# Tuning a nanobody against an AP2/ERF domain protein

The starting design was a 118-residue nanobody set against a helix and neighbouring strand of its target, an AP2/ERF domain-containing protein from Bacteroidota.

Target sequence: MEKKGRPATKPPTLKEGFYLEVRSKGSSTGVKIRRDTKAEMEFAVRQYEKSKTVTYLGEVKAGRWVDGKNAGKKT

Starting nanobody: QVQLQESGGGLVQAGGSLRLSCAGSGRTDSIGSMAWFRQAPGKEREFVSSIYPNIGFIVYRDSVKGRFTIARDNAANAVYLQMNSLKPEDTAVYYCAARDRGSDDYYWGQGTQVTVSS

Co-folded model of the target and the binder:
């Protein structure tokens, strides 16, 4: 029987990148938007803030938030 | 309706430091981002750094990362640019700029001269 050993012993982490939360006016829930680079994230901020409430969640690196609202937390 | 005033420029030796300040006045509550640009003689104006102060998002031009720091002055509607390890190629007129949330158009300050001698 070829049962695989246990997969990774840790829960999956968020993909590395830059994260923004985008909410419609009056909504208590939003969607998480990811971008590969700061330049792409800056463009996303400019476009979404035209009509949405945006919150910069931070950059994820090595399973941790390195800046932004979530800075210092584990993903 | 936003007015921007830069200060802190001057002459400095290579390896030295300067801090530029940009104070905003007028109706500043609509500002979505503030930025620094620079222009050397005979060259196009180029981006240096920006900050989205309400969300804490910061961008740097690659050639200044690790040497320059943009930050918000908590006591005022102002930003500053701490410039360390200055090089002769940093010589330029530095402009403060601001943009309302969602706008593509910048308001510009008057500029402040930074001269880095070798």

In the binder's CDR2 loop, Y52 lay against target E42, V45 and R46, I55 against target V45, V54 and Y56, and F57 against target K38, M41, E42 and Y56. The binder's CDR3 loop met the helix at target R46 and E49.

All structures and outcomes here were computed, and none was confirmed by experiment. Each step began from the parent, the best design up to that point. Residues belong to the binder unless marked as the target's.

## Step 1. Y52E+I55V+V59I

After Y52E+I55V+V59I in CDR2, predicted binding fell far below the parent's. Y52 had hydrogen-bonded to target E42, V59 had rested on that same glutamate, and I55 had covered a hydrophobic patch. The variant could not be placed reliably. Putting one acid beside another was a plausible cause, but the three effects could not be separated.

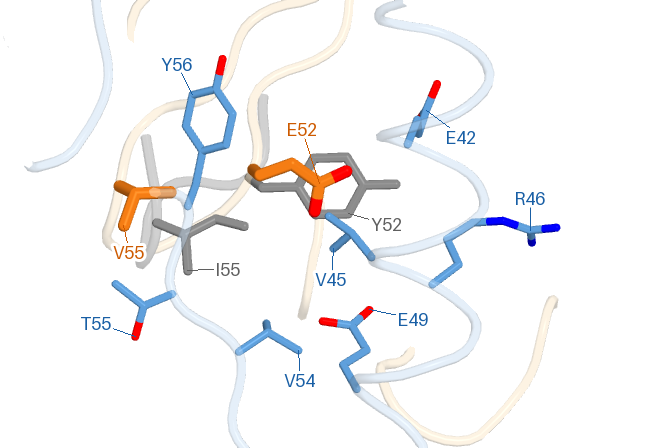
Y52E and I55V overlaid on the parent's pose near target E42, V45, V54 and Y56, with old side chains gray, new ones orange and target residues blue. These views use one predicted model apiece and draw its polar contacts as dashes; a bond that most other predictions lack is treated as absent in the text.

## Step 2. I55F

With I55F, the nanobody was predicted to rank far below the parent. Isoleucine had fitted against target V45, V54 and Y56, where helix meets strand, and phenylalanine gave no dependable pose. Since both are hydrophobic, the ring's size or shape was probably the difficulty.

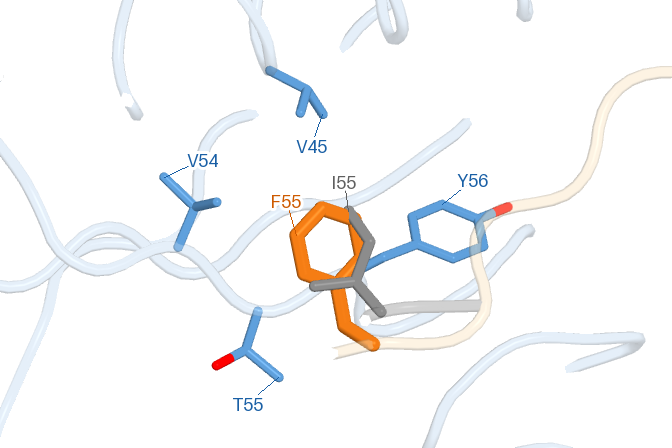
I55F beside target V45, V54 and Y56.

## Step 3. Y52M+R99E+G102D

According to the prediction, Y52M+R99E+G102D made the binder much worse at holding the target. Methionine lacked the hydroxyl that Y52 had offered target E42. In CDR3, R99 had leaned on target R46, and the G102 backbone had hydrogen-bonded to target E49. Added acids may have repelled that glutamate, though the pose was too uncertain to tell.

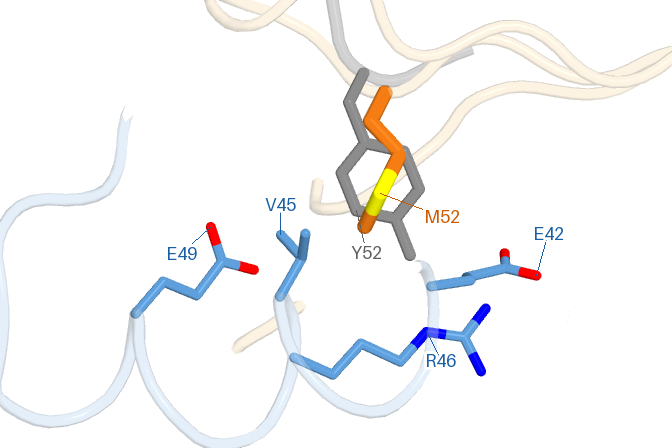
Y52M with target E42, V45, R46 and E49.

## Step 4. F57V+R99E+D104Q

The computed interface for F57V+R99E+D104Q was far poorer than the parent's. These substitutions shrank the broad F57 side chain, reversed the charge at 99, and removed the charge behind D104's salt bridge to target R46. No clear binding mode emerged, and any of the three could have contributed.

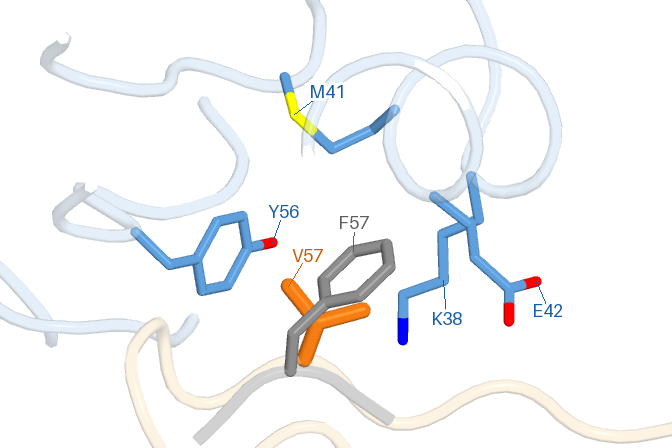
F57V overlaid on the parent's pose, with target K38, M41, E42 and Y56.

## Step 5. D104I

After D104I, modelled binding moved downward. The CDR3 aspartate had paired with target R46, whereas isoleucine made no lasting contact with the target. The loss suggested that this salt bridge was useful and that a hydrophobic side chain could not replace it.

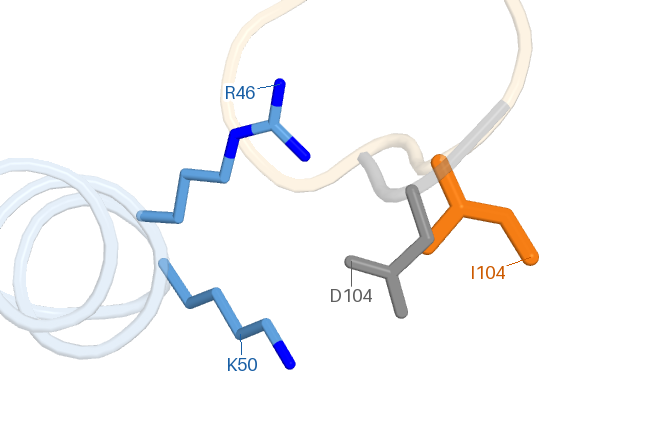
D104I near target R46 and K50.

## Step 6. F57T

F57T placed the nanobody far below the parent in predicted binding. The phenyl ring had spanned target K38, M41, E42 and Y56, and without it the binder's position became uncertain. Small, polar threonine probably could not cover that surface.

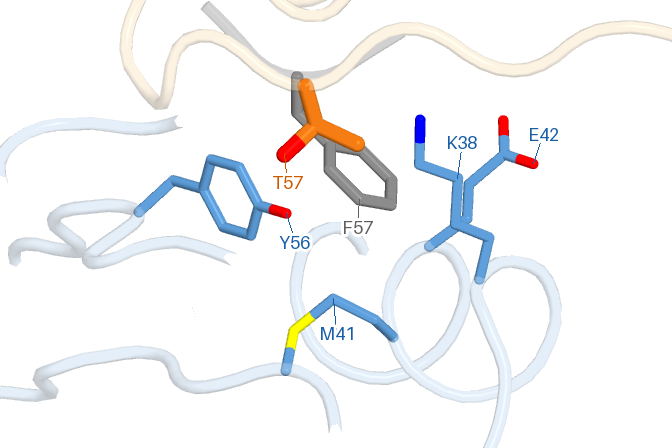
F57T overlaid on the parent's pose beside target K38, M41, E42 and Y56.

## Step 7. R99E

R99E alone was predicted to make the binder much worse at holding the target. R99 had packed against target R46 despite their shared positive charge, so a reversal might have seemed attractive, yet it yielded no trustworthy pose. Target E42 and E49 flank that arginine on the helix, and their negative charges may have mattered more.

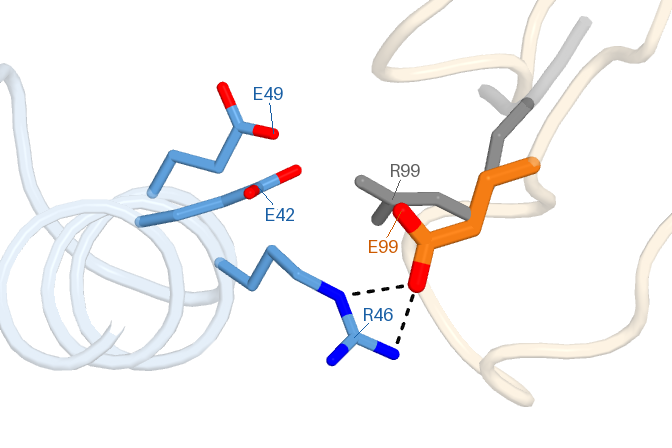
R99E with target E42, R46 and E49.

## Step 8. S50N+G56F+F57Y

For S50N+G56F+F57Y, the predicted interface was much weaker than the parent's. S50 had hydrogen-bonded to target E42, G56 had grazed target Y56, and F57 had lain against both. All three replacements were larger and may have crowded CDR2, but the variant had no reliable placement to show this.

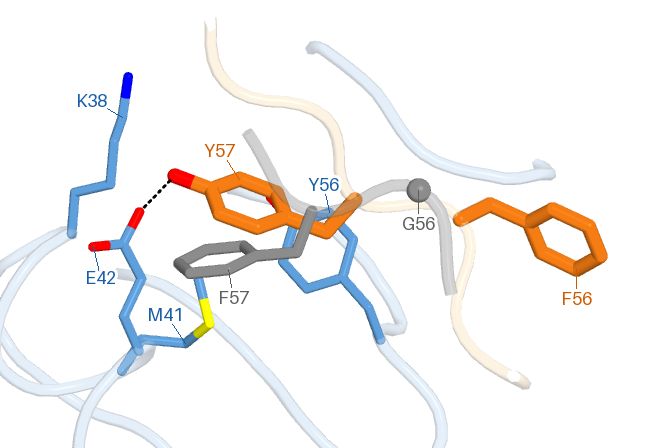
G56F and F57Y near target K38, M41, E42 and Y56.

## Step 9. Y52D

Following Y52D, computed binding dropped steeply. Tyrosine had supplied both a hydrogen bond to target E42 and a ring against the helix. Aspartate, short and negative, was probably suited to neither role, and no convincing complex was found. The starting design remained the parent.

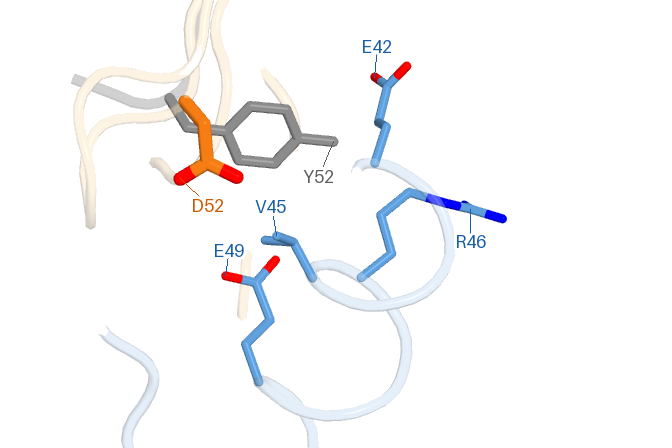
Y52D overlaid on the parent's pose, with target E42, V45, R46 and E49.

## Step 10. G32A

With G32A, the nanobody was predicted to rank above the parent. This CDR1 glycine had made no consistent target contact, and alanine only brushed target E49. So light a touch explained little, although alanine may also have steadied the loop by restricting its backbone. G32A was carried forward.

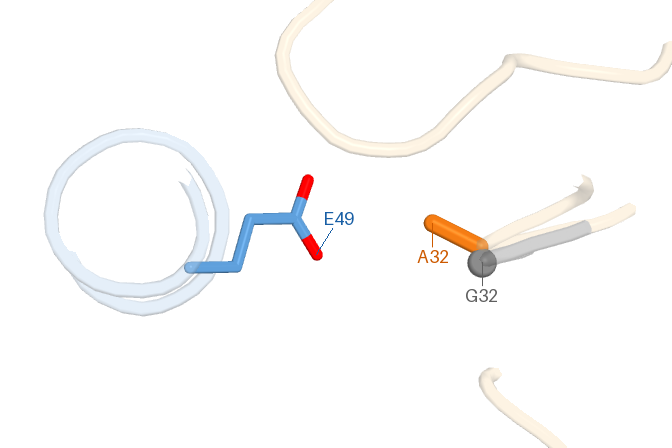
G32A near target E49.

## Step 11. I58E

According to the prediction, I58E left the binder about as good at holding the target as its parent. Both residues hydrogen-bonded to target K38 through the CDR2 backbone, which probably explained why the side chain mattered little. The substitution was not kept.

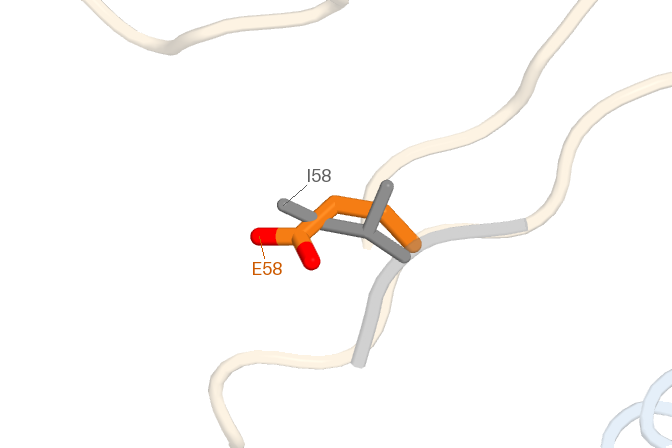
I58E, with no target residue close enough to draw.

## Step 12. Y52R+I58D+G102K

The modelled interface for Y52R+I58D+G102K was far worse than the parent's. R52 retained contact with target V45 and formed salt bridges to target E42 and E49. D58 kept the backbone bond to target K38 and added a salt bridge, while K102 lost glycine's faint contact with target E49 and K50. The new charge pairs apparently could not offset replacing the tyrosine, the glycine or both.

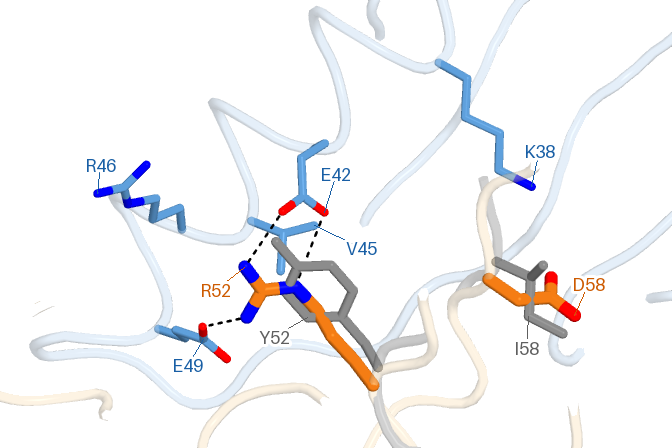
Y52R and I58D with target K38, E42, V45 and E49.

## Step 13. Y52S

After Y52S, predicted binding fell sharply. The parent's tyrosine had bonded to target E42 and covered target V45, but the variant had no well-defined pose. Serine retained a hydroxyl, so the ring's reach and packing surface appeared to matter.

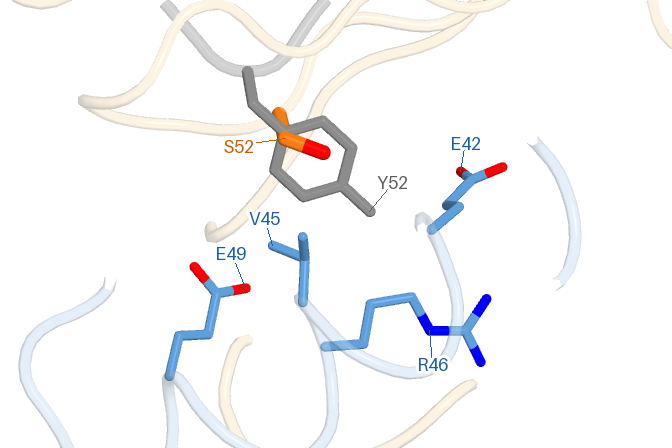
Y52S beside target E42, V45, R46 and E49.

## Step 14. P53V+N54K+D100L

P53V+N54K+D100L lifted the nanobody above the parent in predicted binding. None of these positions, two in CDR2 and one in CDR3, touched the target consistently before or after, so contacts did not explain the gain. Altered loop shape or a more positive charge near the target's glutamates might have helped. All three joined G32A in the new parent.

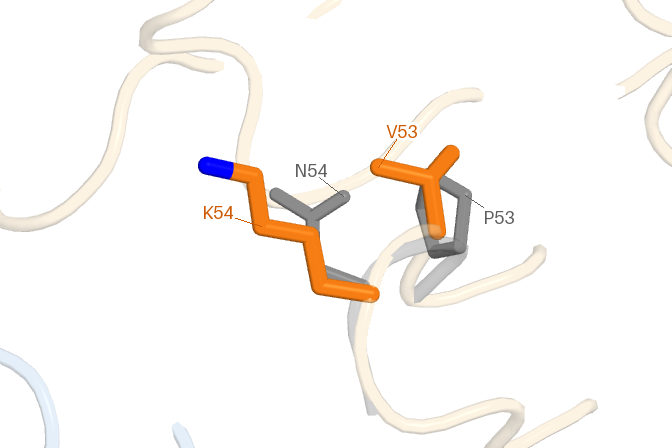
P53V and N54K, with no target residue near enough to show.

## Step 15. R101W

R101W was predicted to make the binder much worse at holding the target. Like arginine, tryptophan lay against target E49 and hydrogen-bonded to its backbone, and it also reached target K50. These contacts did not account for the decline, which may have reflected the loss of a CDR3 positive charge beside an acid.

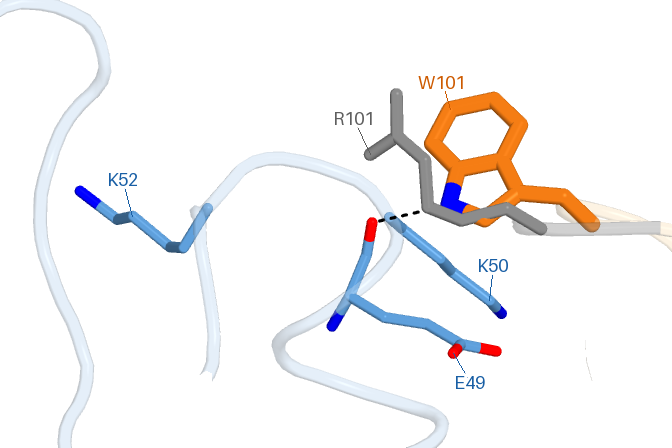
R101W with target E49, K50 and K52.

## Step 16. S33T

The computed interface for S33T was better than the parent's. Neither side chain at this CDR1 position kept a contact with the target, leaving the gain unexplained. Threonine's extra methyl group may have supported the binding loops from within. S33T was carried forward.

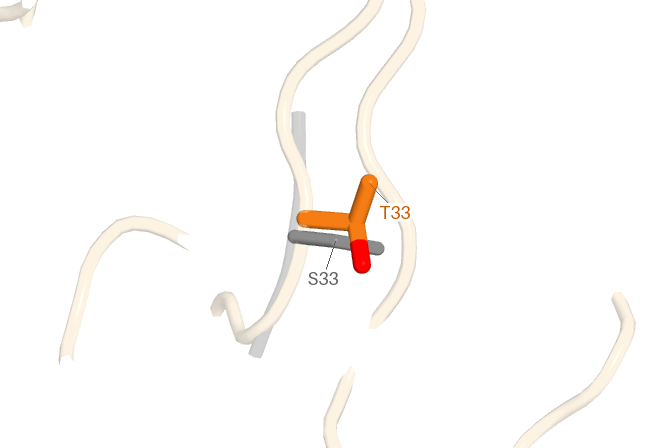
S33T, with no target residue within drawing distance.

## Step 17. Y52H

After Y52H, modelled binding moved far downward. Histidine still touched target V45 and hydrogen-bonded to target E49, but it lost the bonds that this parent's tyrosine had made to target E42 and R46. Binder Y106 also lost its hydrogen bond to target R46. The smaller ring apparently could not sustain this network.

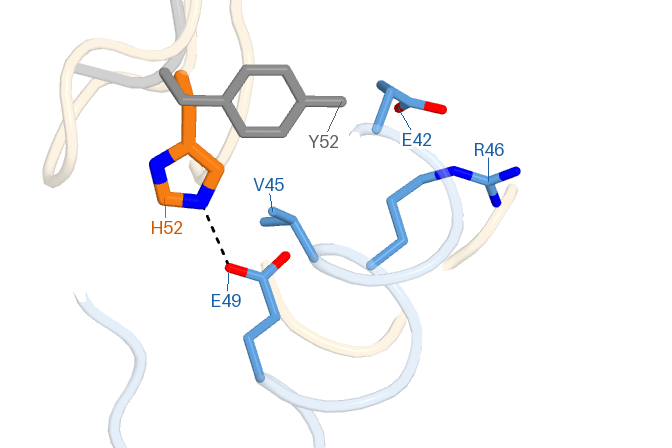
Y52H with target E42, V45, R46 and E49.

## The resulting design

The best design carried G32A+S33T+P53V+N54K+D100L. Its interface was confidently modelled, and its predicted binding was far better than that of the starting design.

Final nanobody: QVQLQESGGGLVQAGGSLRLSCAGSGRTDSIATMAWFRQAPGKEREFVSSIYVKIGFIVYRDSVKGRFTIARDNAANAVYLQMNSLKPEDTAVYYCAARLRGSDDYYWGQGTQVTVSS

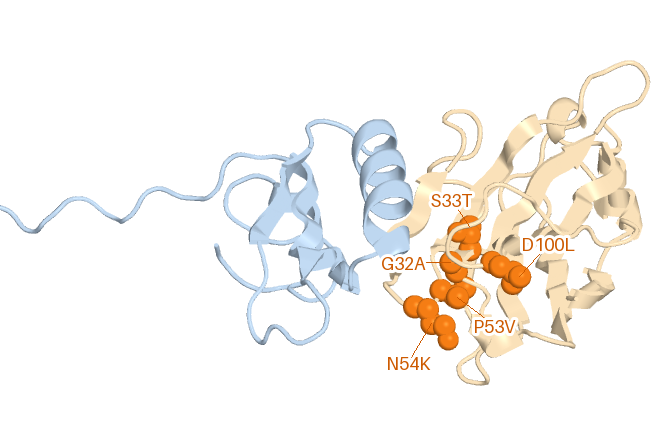
The whole final complex, with the target pale blue, the binder pale orange and side chains that differ from the start as orange spheres.

## What this target wants from a binder

The predictions favored a CDR2 core of tyrosine at 52, bonding to target E42 and R46, isoleucine at 55 on the hydrophobic patch, and phenylalanine at 57 across helix and strand. Position 58 contributed through its backbone and tolerated glutamate.

In CDR3 they favored mixed charges. Arginines at 99 and 101 lay by target E49, with R99 forming a salt bridge to it in the final design and G102 adding a backbone hydrogen bond. D104 and Y106 engaged target R46.

The predictions argued against replacing Y52, enlarging I55 to phenylalanine, shrinking F57, or giving up the charges at 99, 101 and 104, even where new contacts appeared. They favored preserving the contact residues while adjusting nearby loop positions that scarcely touched the target, through A32, T33 and the combination of V53, K54 and L100.